Redesigning a two-helix minibinder against a bacterial heptose phosphatase

The target is D,D-heptose 1,7-bisphosphate phosphatase from Boudabousia, or possibly one domain of it. Enzymes of this name remove a phosphate group from a heptose sugar. The binder is a minibinder of 64 residues, mostly two helices joined by a loop.

Target sequence: MTTSEPAQGAKPILFVDRDGTLITEPADYVVDSFEKLHFLPHVITSLWQLQNAGWELIIVTNQDGLGDRYSWENFNGPHELMLDIFASQGVTFREVLIDTTYAREGKATRKPGTALVDHLRRDPNIDWNRSAMVGDRMSDAEFGHNLGIGAFVLSSPDPQLNCGTWTWPAITQHLLAGNPIPQQ

Starting binder sequence: MRRRRKKDELEVIEEVMAEVEEEIEEAENGDDDDDDNDEFTAEQLEEMLENLQSLYRFIEENEQ

Computed backbone of the complex, before any changes:
Amino acid sequence: MTTSEPAQGAKPILFVDRDGTLITEPADYVVDSFEKLHFLPHVITSLWQLQNAGWELIIVTNQDGLGDRYSWENFNGPHELMLDIFASQGVTFREVLIDTTYAREGKATRKPGTALVDHLRRDPNIDWNRSAMVGDRMSDAEFGHNLGIGAFVLSSPDPQLNCGTWTWPAITQHLLAGNPIPQQ
Amino acid sequence: MRRRRKKDELEVIEEVMAEVEEEIEEAENGDDDDDDNDEFTAEQLEEMLENLQSLYRFIEENEQ
């Protein structure tokens, strides 16, 4: 997507992954119990600062087999508590977009596919040039590329995901300073 | 079962509050006094802690 001029007063969107980005990703890859729910360092304060600076927040998450391999009931408890903890600080997400399909199904709604955000592509109130994706996997960076925006890839303690070097405070300072968003 | 689930919710909030308390202590002890004026102030962190305490109390009271 290429835009030359956003509408007057358009706002940037920060698209964020959930697992490994807002909260840690457990060894079995599903946060289906409260003991698996842990926030990343500084994520709450970072999102508070960015939202106060005019950024809108949207979660885009791949939840392979939700409703099949693990139940909505077990997912919703920790997920809703995560949102309540953010909301206690006034941090709200404009949308929470969830793909539930397995990677082998090849759906365009699963990152790095961008179909979950197709309804946003013609919105003149979005400043795409300042919008960004934050995630912890290269598929998140590819999602940003496919959407025509830059991306930040967080550092990860999992050596198999060692493809990023960003932290939430560093991303926040970078964006608030108006610096160019990394292209992957 | 019901009591165990609410205890687990409160434990999550306790963990977040403990992390915020640690950040407040670091901010108040001046470890970053000379360079990080883009970071969060102790006052902002204390407000965050108060908001978490209110959420904690709300959940605790509605379980009992």

The site is built mainly from target helices. F34 and E35 lie on one, I44, T45, W48 and Q49 on another, and L81, D84, I85, S88 and Q89 along a third stretch. Loop residues L37, H38, F39 and H42 fill in between. It is a largely nonpolar surface with polar and charged groups among the greasy ones.

In the starting model, binder helix 1 lays R5, D8, E9, V12, I13 and V16 over the nonpolar part, while E15 and E23 hydrogen-bond to the target's H38 and H42. The binder's loop places F40 against T45 and Q49. Helix 2 contributes M48, N51 and L55, which meet the target around I44, T45, I85, S88 and Q89.

Every structure and every change in binding described here is computed; none has been measured. Each trial modifies the parent sequence, meaning the best design so far.

Trial 1. The mutations are M1S + D35A. M1 is near the binder's start and D35 is in its loop; neither has a steady contact with the target. If you make M1S + D35A in this binder, predicted binding to the target goes up. Both mutations are carried forward into a new parent sequence. S1 and A35 also make no steady contact, so the interface does not explain the gain. D35A does remove one negative charge from a very acidic loop, which may help, but the two mutations are not separated.

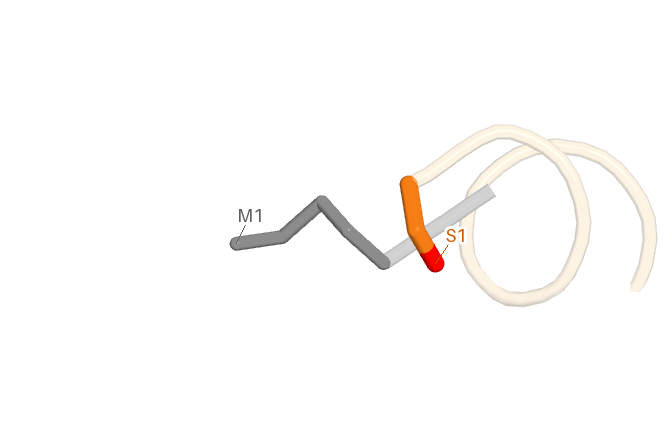
M1S, with the old side chain gray and the new one orange; no target residue, which would be blue, is close enough to be drawn. The close-ups each come from a single predicted structure, whose polar contacts are dashed; only those that persist from model to model count as bonds in the text.

Trial 2. The mutations are V12L + F40I + L45N. On helix 1, V12 packs against the target's F34, L37 and L81. F40, in the loop, lies against T45, W48 and Q49, and L45 on helix 2 brushes T45. For the binder in complex with the target, the V12L + F40I + L45N variant is predicted to be a strongly affinity-reducing change. The parent sequence stays. The model finds no trustworthy placement for this variant, so its new contacts cannot be read and the blame cannot be divided. One possibility is that the longer L12 fits poorly where V12 sat.

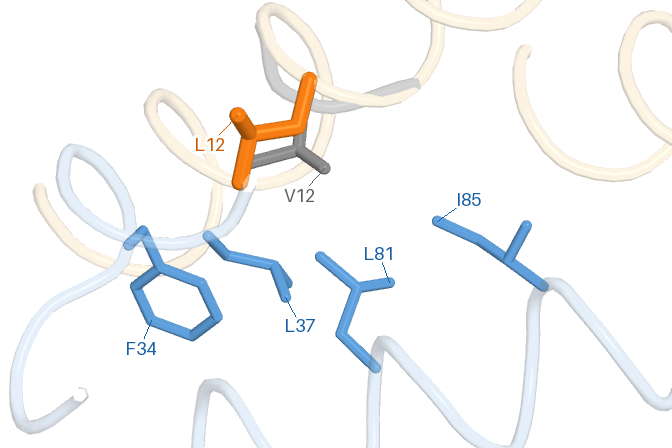
V12L laid onto the parent's pose, near target residues F34, L37, L81 and I85.

Trial 3. The mutations are E9I + V16F + F40M. In the parent, E9 packs on the target's F34 and L81, V16 on F39, and F40 on T45, W48 and Q49. The E9I + V16F + F40M form of the binder is predicted to grip the target far less tightly. The parent sequence stays. I9 keeps both of its contacts, but F16 leaves F39 for I44 and I85, and M40 retains only T45. Elsewhere, E15 loses its hydrogen bond to H38, I13 loses I85 and M48 loses T45, while D38 gains P169. The bulkier F16 probably disturbs its surroundings, though the trial does not isolate it.

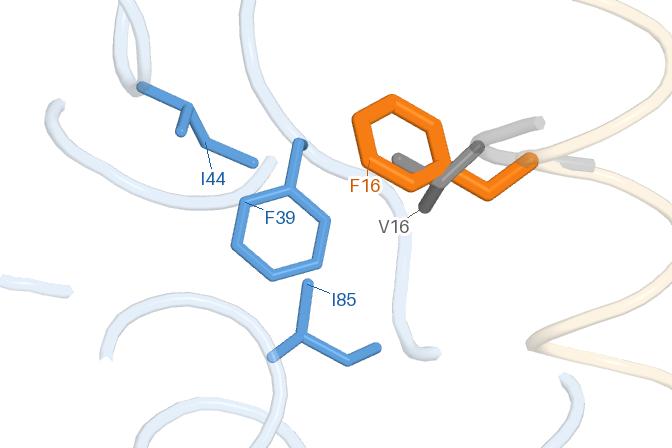
V16F beside target residues F39, I44 and I85.

Trial 4. The mutations are E15D + N51L + L55R. E15 hydrogen-bonds to the target's H38. N51 hydrogen-bonds to the backbone of S88 and to Q89, and L55 packs on D84, I85 and S88. If you make E15D + N51L + L55R in this binder, predicted binding to the target goes down sharply. The parent sequence stays. D15 has no steady contact, and L51 only grazes S88 and Q89. R55 gains a salt bridge with D84 but gives up I85; R5 also gains one with E80. The new charge pairs apparently do not repay the lost hydrogen bonds and nonpolar contact.

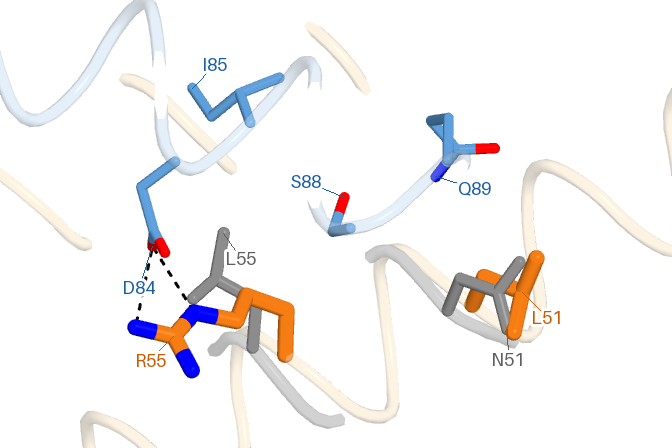
L55R and N51L near target residues D84, I85, S88 and Q89.

Trial 5. The mutations are F40Y + L55I. F40 packs on the target's T45, W48 and Q49, and L55 on D84, I85 and S88. For the binder in complex with the target, the F40Y + L55I variant is predicted to be a strongly affinity-reducing change. The parent sequence stays. Y40 keeps T45 and Q49 but not W48, while E39 gains Q49. I55 holds only S88. Isoleucine is as greasy as leucine but shaped differently, so the loss at position 55 may be one of fit rather than polarity.

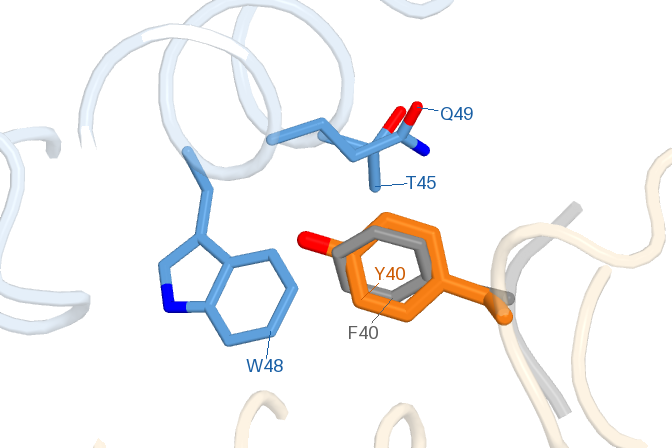
F40Y beside target residues T45, W48 and Q49.

Trial 6. The mutations are E15Q + F40N + I59V. E15 hydrogen-bonds to the target's H38, F40 packs on T45, W48 and Q49, and I59, late in helix 2, lightly touches L81. The E15Q + F40N + I59V form of the binder is predicted to grip the target about as tightly. With no gain, the parent sequence stays. Q15 keeps the hydrogen bond to H38, so a negative charge is not needed for that contact. N40 and V59 have no steady contact, I13 loses I85 and M48 loses T45, yet R5 gains a salt bridge with E80. The losses at F40 may be offset elsewhere, but the contacts do not settle how.

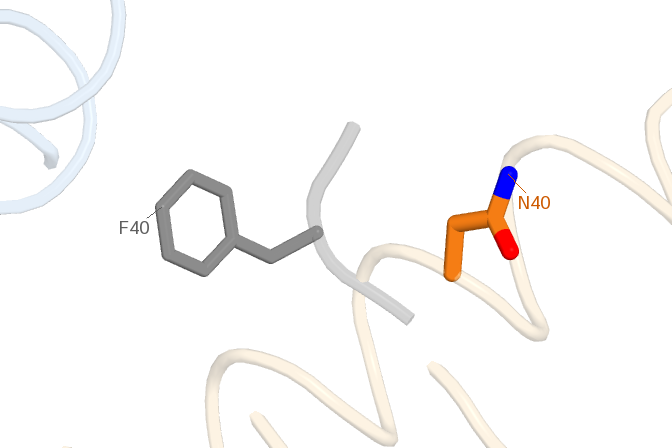
F40N, with the old binder laid onto the new pose; no target residue is close enough to be drawn.

Trial 7. The mutations are E23D + Q44V. In the parent, E23 lightly touches the target's H42 and Q44 lightly touches W48. If you make E23D + Q44V in this binder, predicted binding to the target stays put. The parent sequence stays. D23 still grazes H42, and V44 now packs properly on W48. A nonpolar side chain suits the aromatic W48, but this added contact brings no clear predicted benefit.

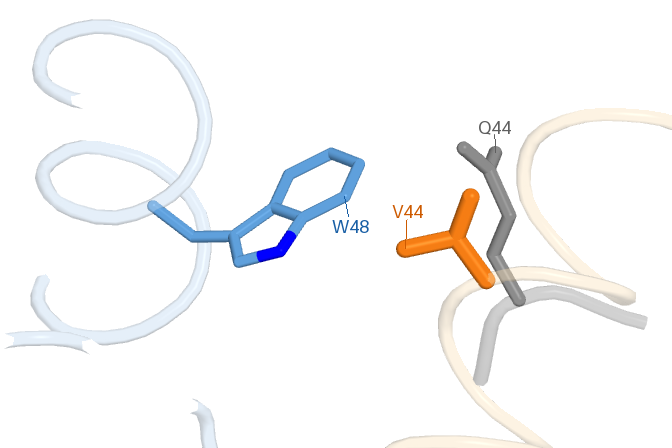
Q44V beside target residue W48.

Trial 8. The mutations are E23L + Q44E + L45I. E23 lightly touches the target's H42, Q44 does the same to W48, and L45 to T45. For the binder in complex with the target, the E23L + Q44E + L45I variant is predicted to be an affinity-reducing change. The parent sequence stays. L23 grazes H42 and T45, E44 still grazes W48, and I45 loses its touch, although V16 gains I85. One plausible cause is the greasy L23 beside polar neighbours, but three mutations are mixed here.

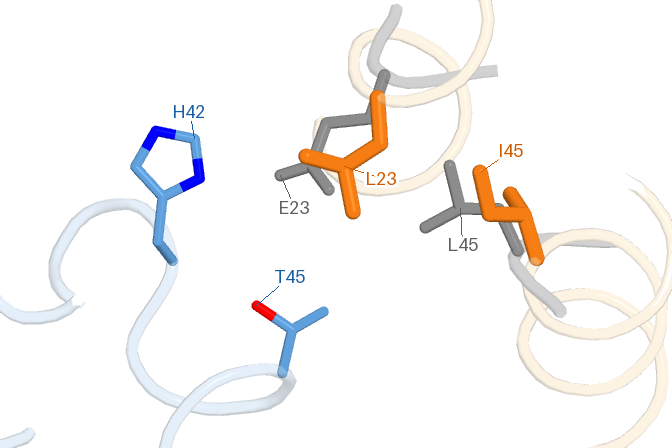
E23L and L45I near target residues H42 and T45.

Trial 9. The mutations are D36E + I59D. D36, in the loop, lightly touches the target's Q173, and I59 lightly touches L81. The D36E + I59D form of the binder is predicted to grip the target far less tightly. The parent sequence stays. Both light contacts disappear, while V16 gains I85. Such small contact changes do not account for so large a drop. The charge that D59 brings in place of a nonpolar side chain is the likelier suspect, since D36E keeps its charge.

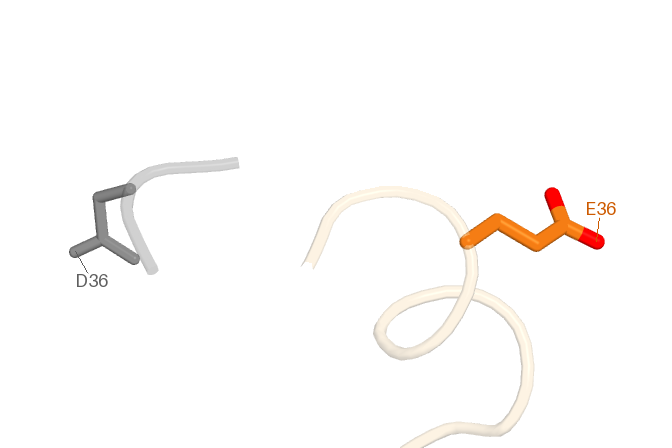
D36E, with the old binder laid onto the new pose; no target residue is close enough to be drawn.

Trial 10. The mutations are E15K + F40R + N51D. E15 hydrogen-bonds to the target's H38, F40 packs on T45, W48 and Q49, and N51 hydrogen-bonds to the S88 backbone and to Q89. If you make E15K + F40R + N51D in this binder, predicted binding to the target goes down sharply. The parent sequence stays. K15 merely grazes E35 and H38, and D51 merely grazes S88 and Q89. R40 gains a hydrogen bond to T45 but loses W48 and Q49, and M48 loses T45. The loss of hydrogen bonds at both 15 and 51 probably matters more than the one gained.

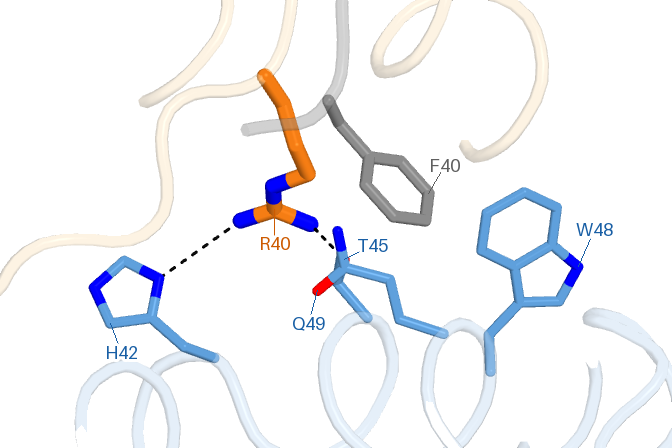
F40R near target residues H42, T45, W48 and Q49.

Trial 11. The mutations are E23D + L52A. E23 lightly touches the target's H42, and L52 on helix 2 lightly touches I85, S88 and Q89. For the binder in complex with the target, the E23D + L52A variant is predicted to be a strongly affinity-reducing change. The parent sequence stays. D23 loses its touch and A52 keeps only Q89. Because E23D is tolerated in trial 7, suspicion falls on L52A, whose small side chain leaves less nonpolar surface.

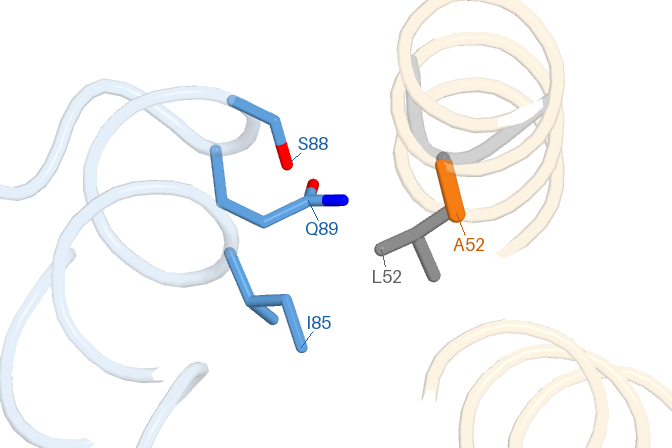
L52A near target residues I85, S88 and Q89.

Trial 12. The mutations are R5H + E9L + L55N. R5 packs on the target's F34, E9 on F34 and L81, and L55 on D84, I85 and S88. The R5H + E9L + L55N form of the binder is predicted to grip the target far less tightly. The parent sequence stays. No reliable placement emerges, so the new contacts are unknown. L55N puts a polar group where a nonpolar one met I85, a likely but unisolated contributor.

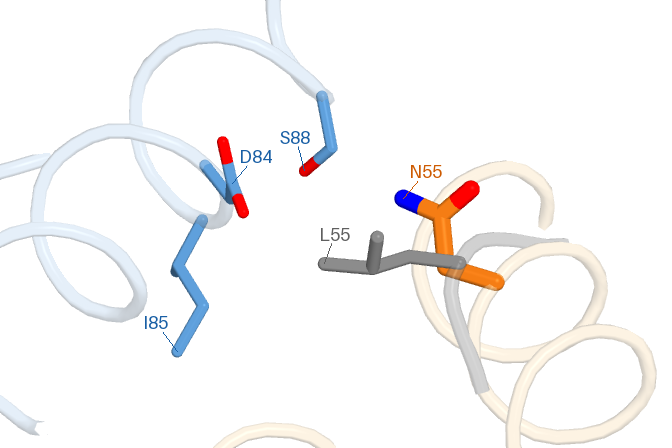
L55N laid onto the parent's pose, near target residues D84, I85 and S88.

Trial 13. The mutations are D8T + D38A + I59E. D8 packs on the target's F34 but sits near E35, which has the same charge. D38 lightly touches Q49 and L176, and I59 lightly touches L81. If you make D8T + D38A + I59E in this binder, predicted binding to the target goes down. The parent sequence stays. The binder adopts a different pose: T8 grazes T45, A38 has no steady contact, and E59 hydrogen-bonds to H42. With the whole pose changed, the loss cannot be pinned to one side chain.

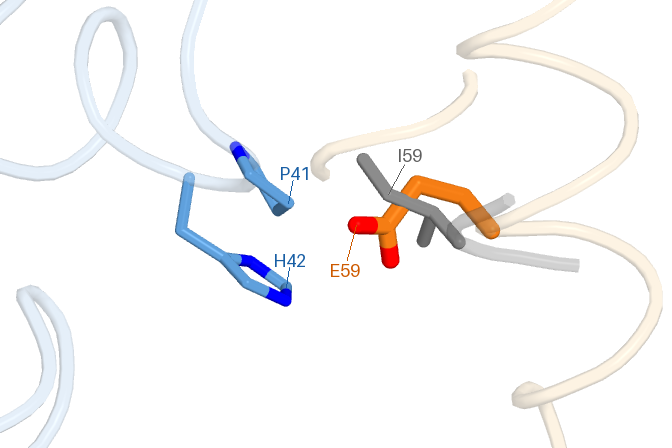
I59E, with the old binder laid onto the new pose, near target residues P41 and H42.

Trial 14. The mutations are V12T + L45Y. V12 packs on the target's F34, L37 and L81, and L45 brushes T45. For the binder in complex with the target, the V12T + L45Y variant is predicted to be a strongly affinity-reducing change. The parent sequence stays. Again the model gives no dependable placement. T12 is close to valine in size but more polar, which may suit the nonpolar patch less well; L45Y could also contribute.

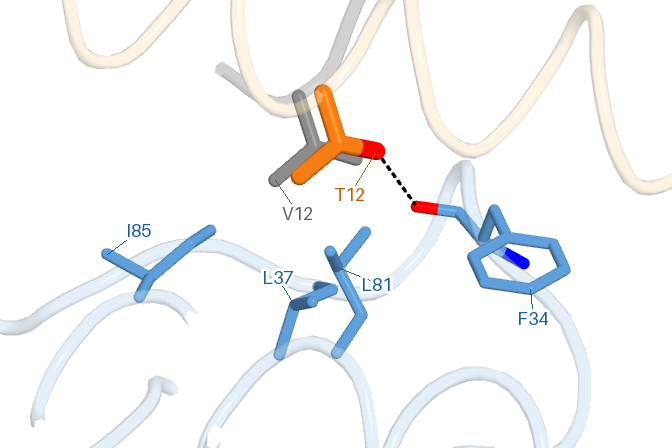
V12T near target residues F34, L37, L81 and I85.

Trial 15. The mutations are D38W + L55I. D38 lightly touches the target's Q49 and L176, and L55 packs on D84, I85 and S88. The D38W + L55I form of the binder is predicted to grip the target far less tightly. The parent sequence stays. W38 packs on Q49 and P169, but I55 again keeps only S88, and I13 loses I85. The added aromatic contact apparently does not compensate for nonpolar contact lost at I85.

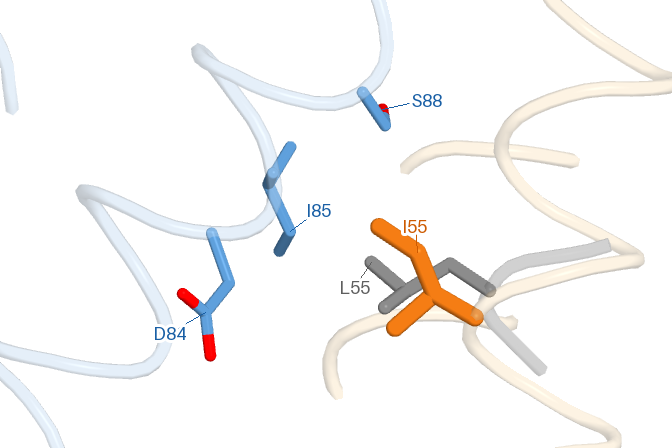
L55I near target residues D84, I85 and S88.

Trial 16. The mutations are V12A + E15A + L52F. V12 packs on the target's F34, L37 and L81, E15 hydrogen-bonds to H38, and L52 lightly touches I85, S88 and Q89. If you make V12A + E15A + L52F in this binder, predicted binding to the target goes down sharply. The parent sequence stays. No placement can be trusted, so the contacts cannot apportion the loss. Alanine at 15 cannot make a side-chain hydrogen bond to H38, which is one likely cost among three changes.

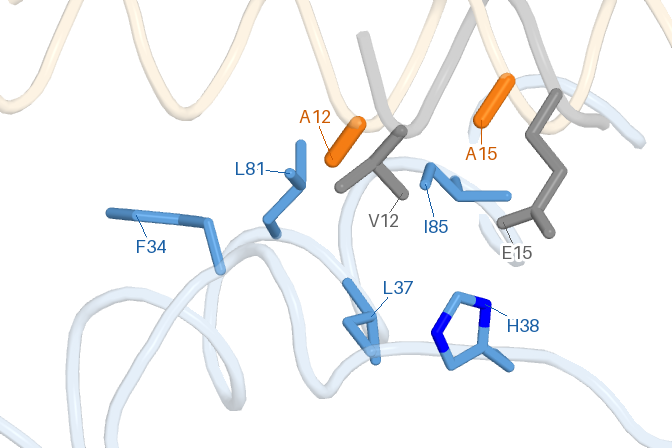
V12A and E15A near target residues F34, L37, H38, L81 and I85.

Trial 17. The mutations are D8K + E9K + F40V. D8 packs on the target's F34 with its negative charge near that of E35. E9 packs on F34 and L81, and F40 on T45, W48 and Q49. For the binder in complex with the target, the D8K + E9K + F40V variant is predicted to be an affinity-enhancing change. All three mutations are carried forward into a new parent sequence. K8 keeps F34 and forms a salt bridge with E35, and K9 keeps both of its contacts. V40 holds T45 and Q49 but not W48, which Q44 now packs against. Replacing repulsion with attraction at E35 is the clearest likely benefit, though no mutation is tested alone.

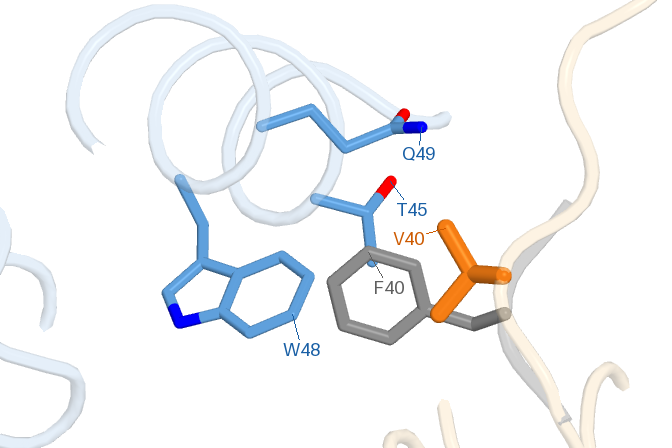
F40V beside target residues T45, W48 and Q49.

The best design overall is the product of trial 17. It carries M1S, D8K, E9K, D35A and F40V, and is predicted to bind better than the starting design, with a confidently modelled interface.

Final binder sequence: SRRRRKKKKLEVIEEVMAEVEEEIEEAENGDDDDADNDEVTAEQLEEMLENLQSLYRFIEENEQ

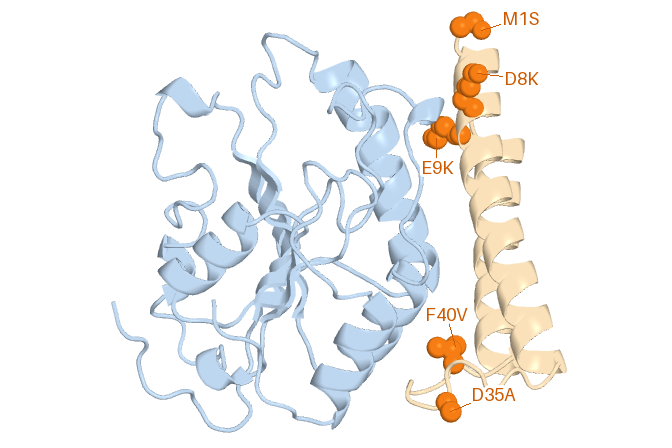
The whole final complex, with the target pale blue, the binder pale orange and the side chains that differ from the start shown as orange spheres.

What this target wants from a binder, as far as the predictions show, is a nonpolar core edged by well-matched polar contacts. On helix 1, they favor keeping V12 against the target's F34, L37 and L81: leucine, threonine and alanine all appear in trials with large losses, always with other mutations. I13 and M48 also contact the nonpolar surface, but neither is ever changed, so their importance rests on contacts alone.

On helix 2, the predictions favor leucine at 55, facing D84, I85 and S88. Arginine, asparagine and isoleucine all accompany large losses, so greasiness alone does not seem enough. L52 also looks worth keeping, with the evidence clearest against alanine.

Two polar positions stand out. At 15, the side chain should reach H38 and hydrogen-bond to it; glutamate and glutamine do so, while aspartate, lysine and alanine all fall in losing trials. At 51, asparagine hydrogen-bonds to the S88 backbone and to Q89, and neither leucine nor aspartate preserves those bonds.

Near E35, a positive side chain at 8 is favored over a negative one, and lysine at 9 can still pack on F34 and L81. Both lessons rest on one combined trial. Position 40 is more forgiving: valine appears in the best design and asparagine in a neutral trial, so a large aromatic is not essential there. At 23, aspartate can be tolerated, while leucine appears in a losing trial.

The predictions advise against acidic residues at 59, bulk at 16, and trading core contacts for a new salt bridge or aromatic contact at the edge. Since most mutations were combined, these are preferences to test one at a time, not settled rules.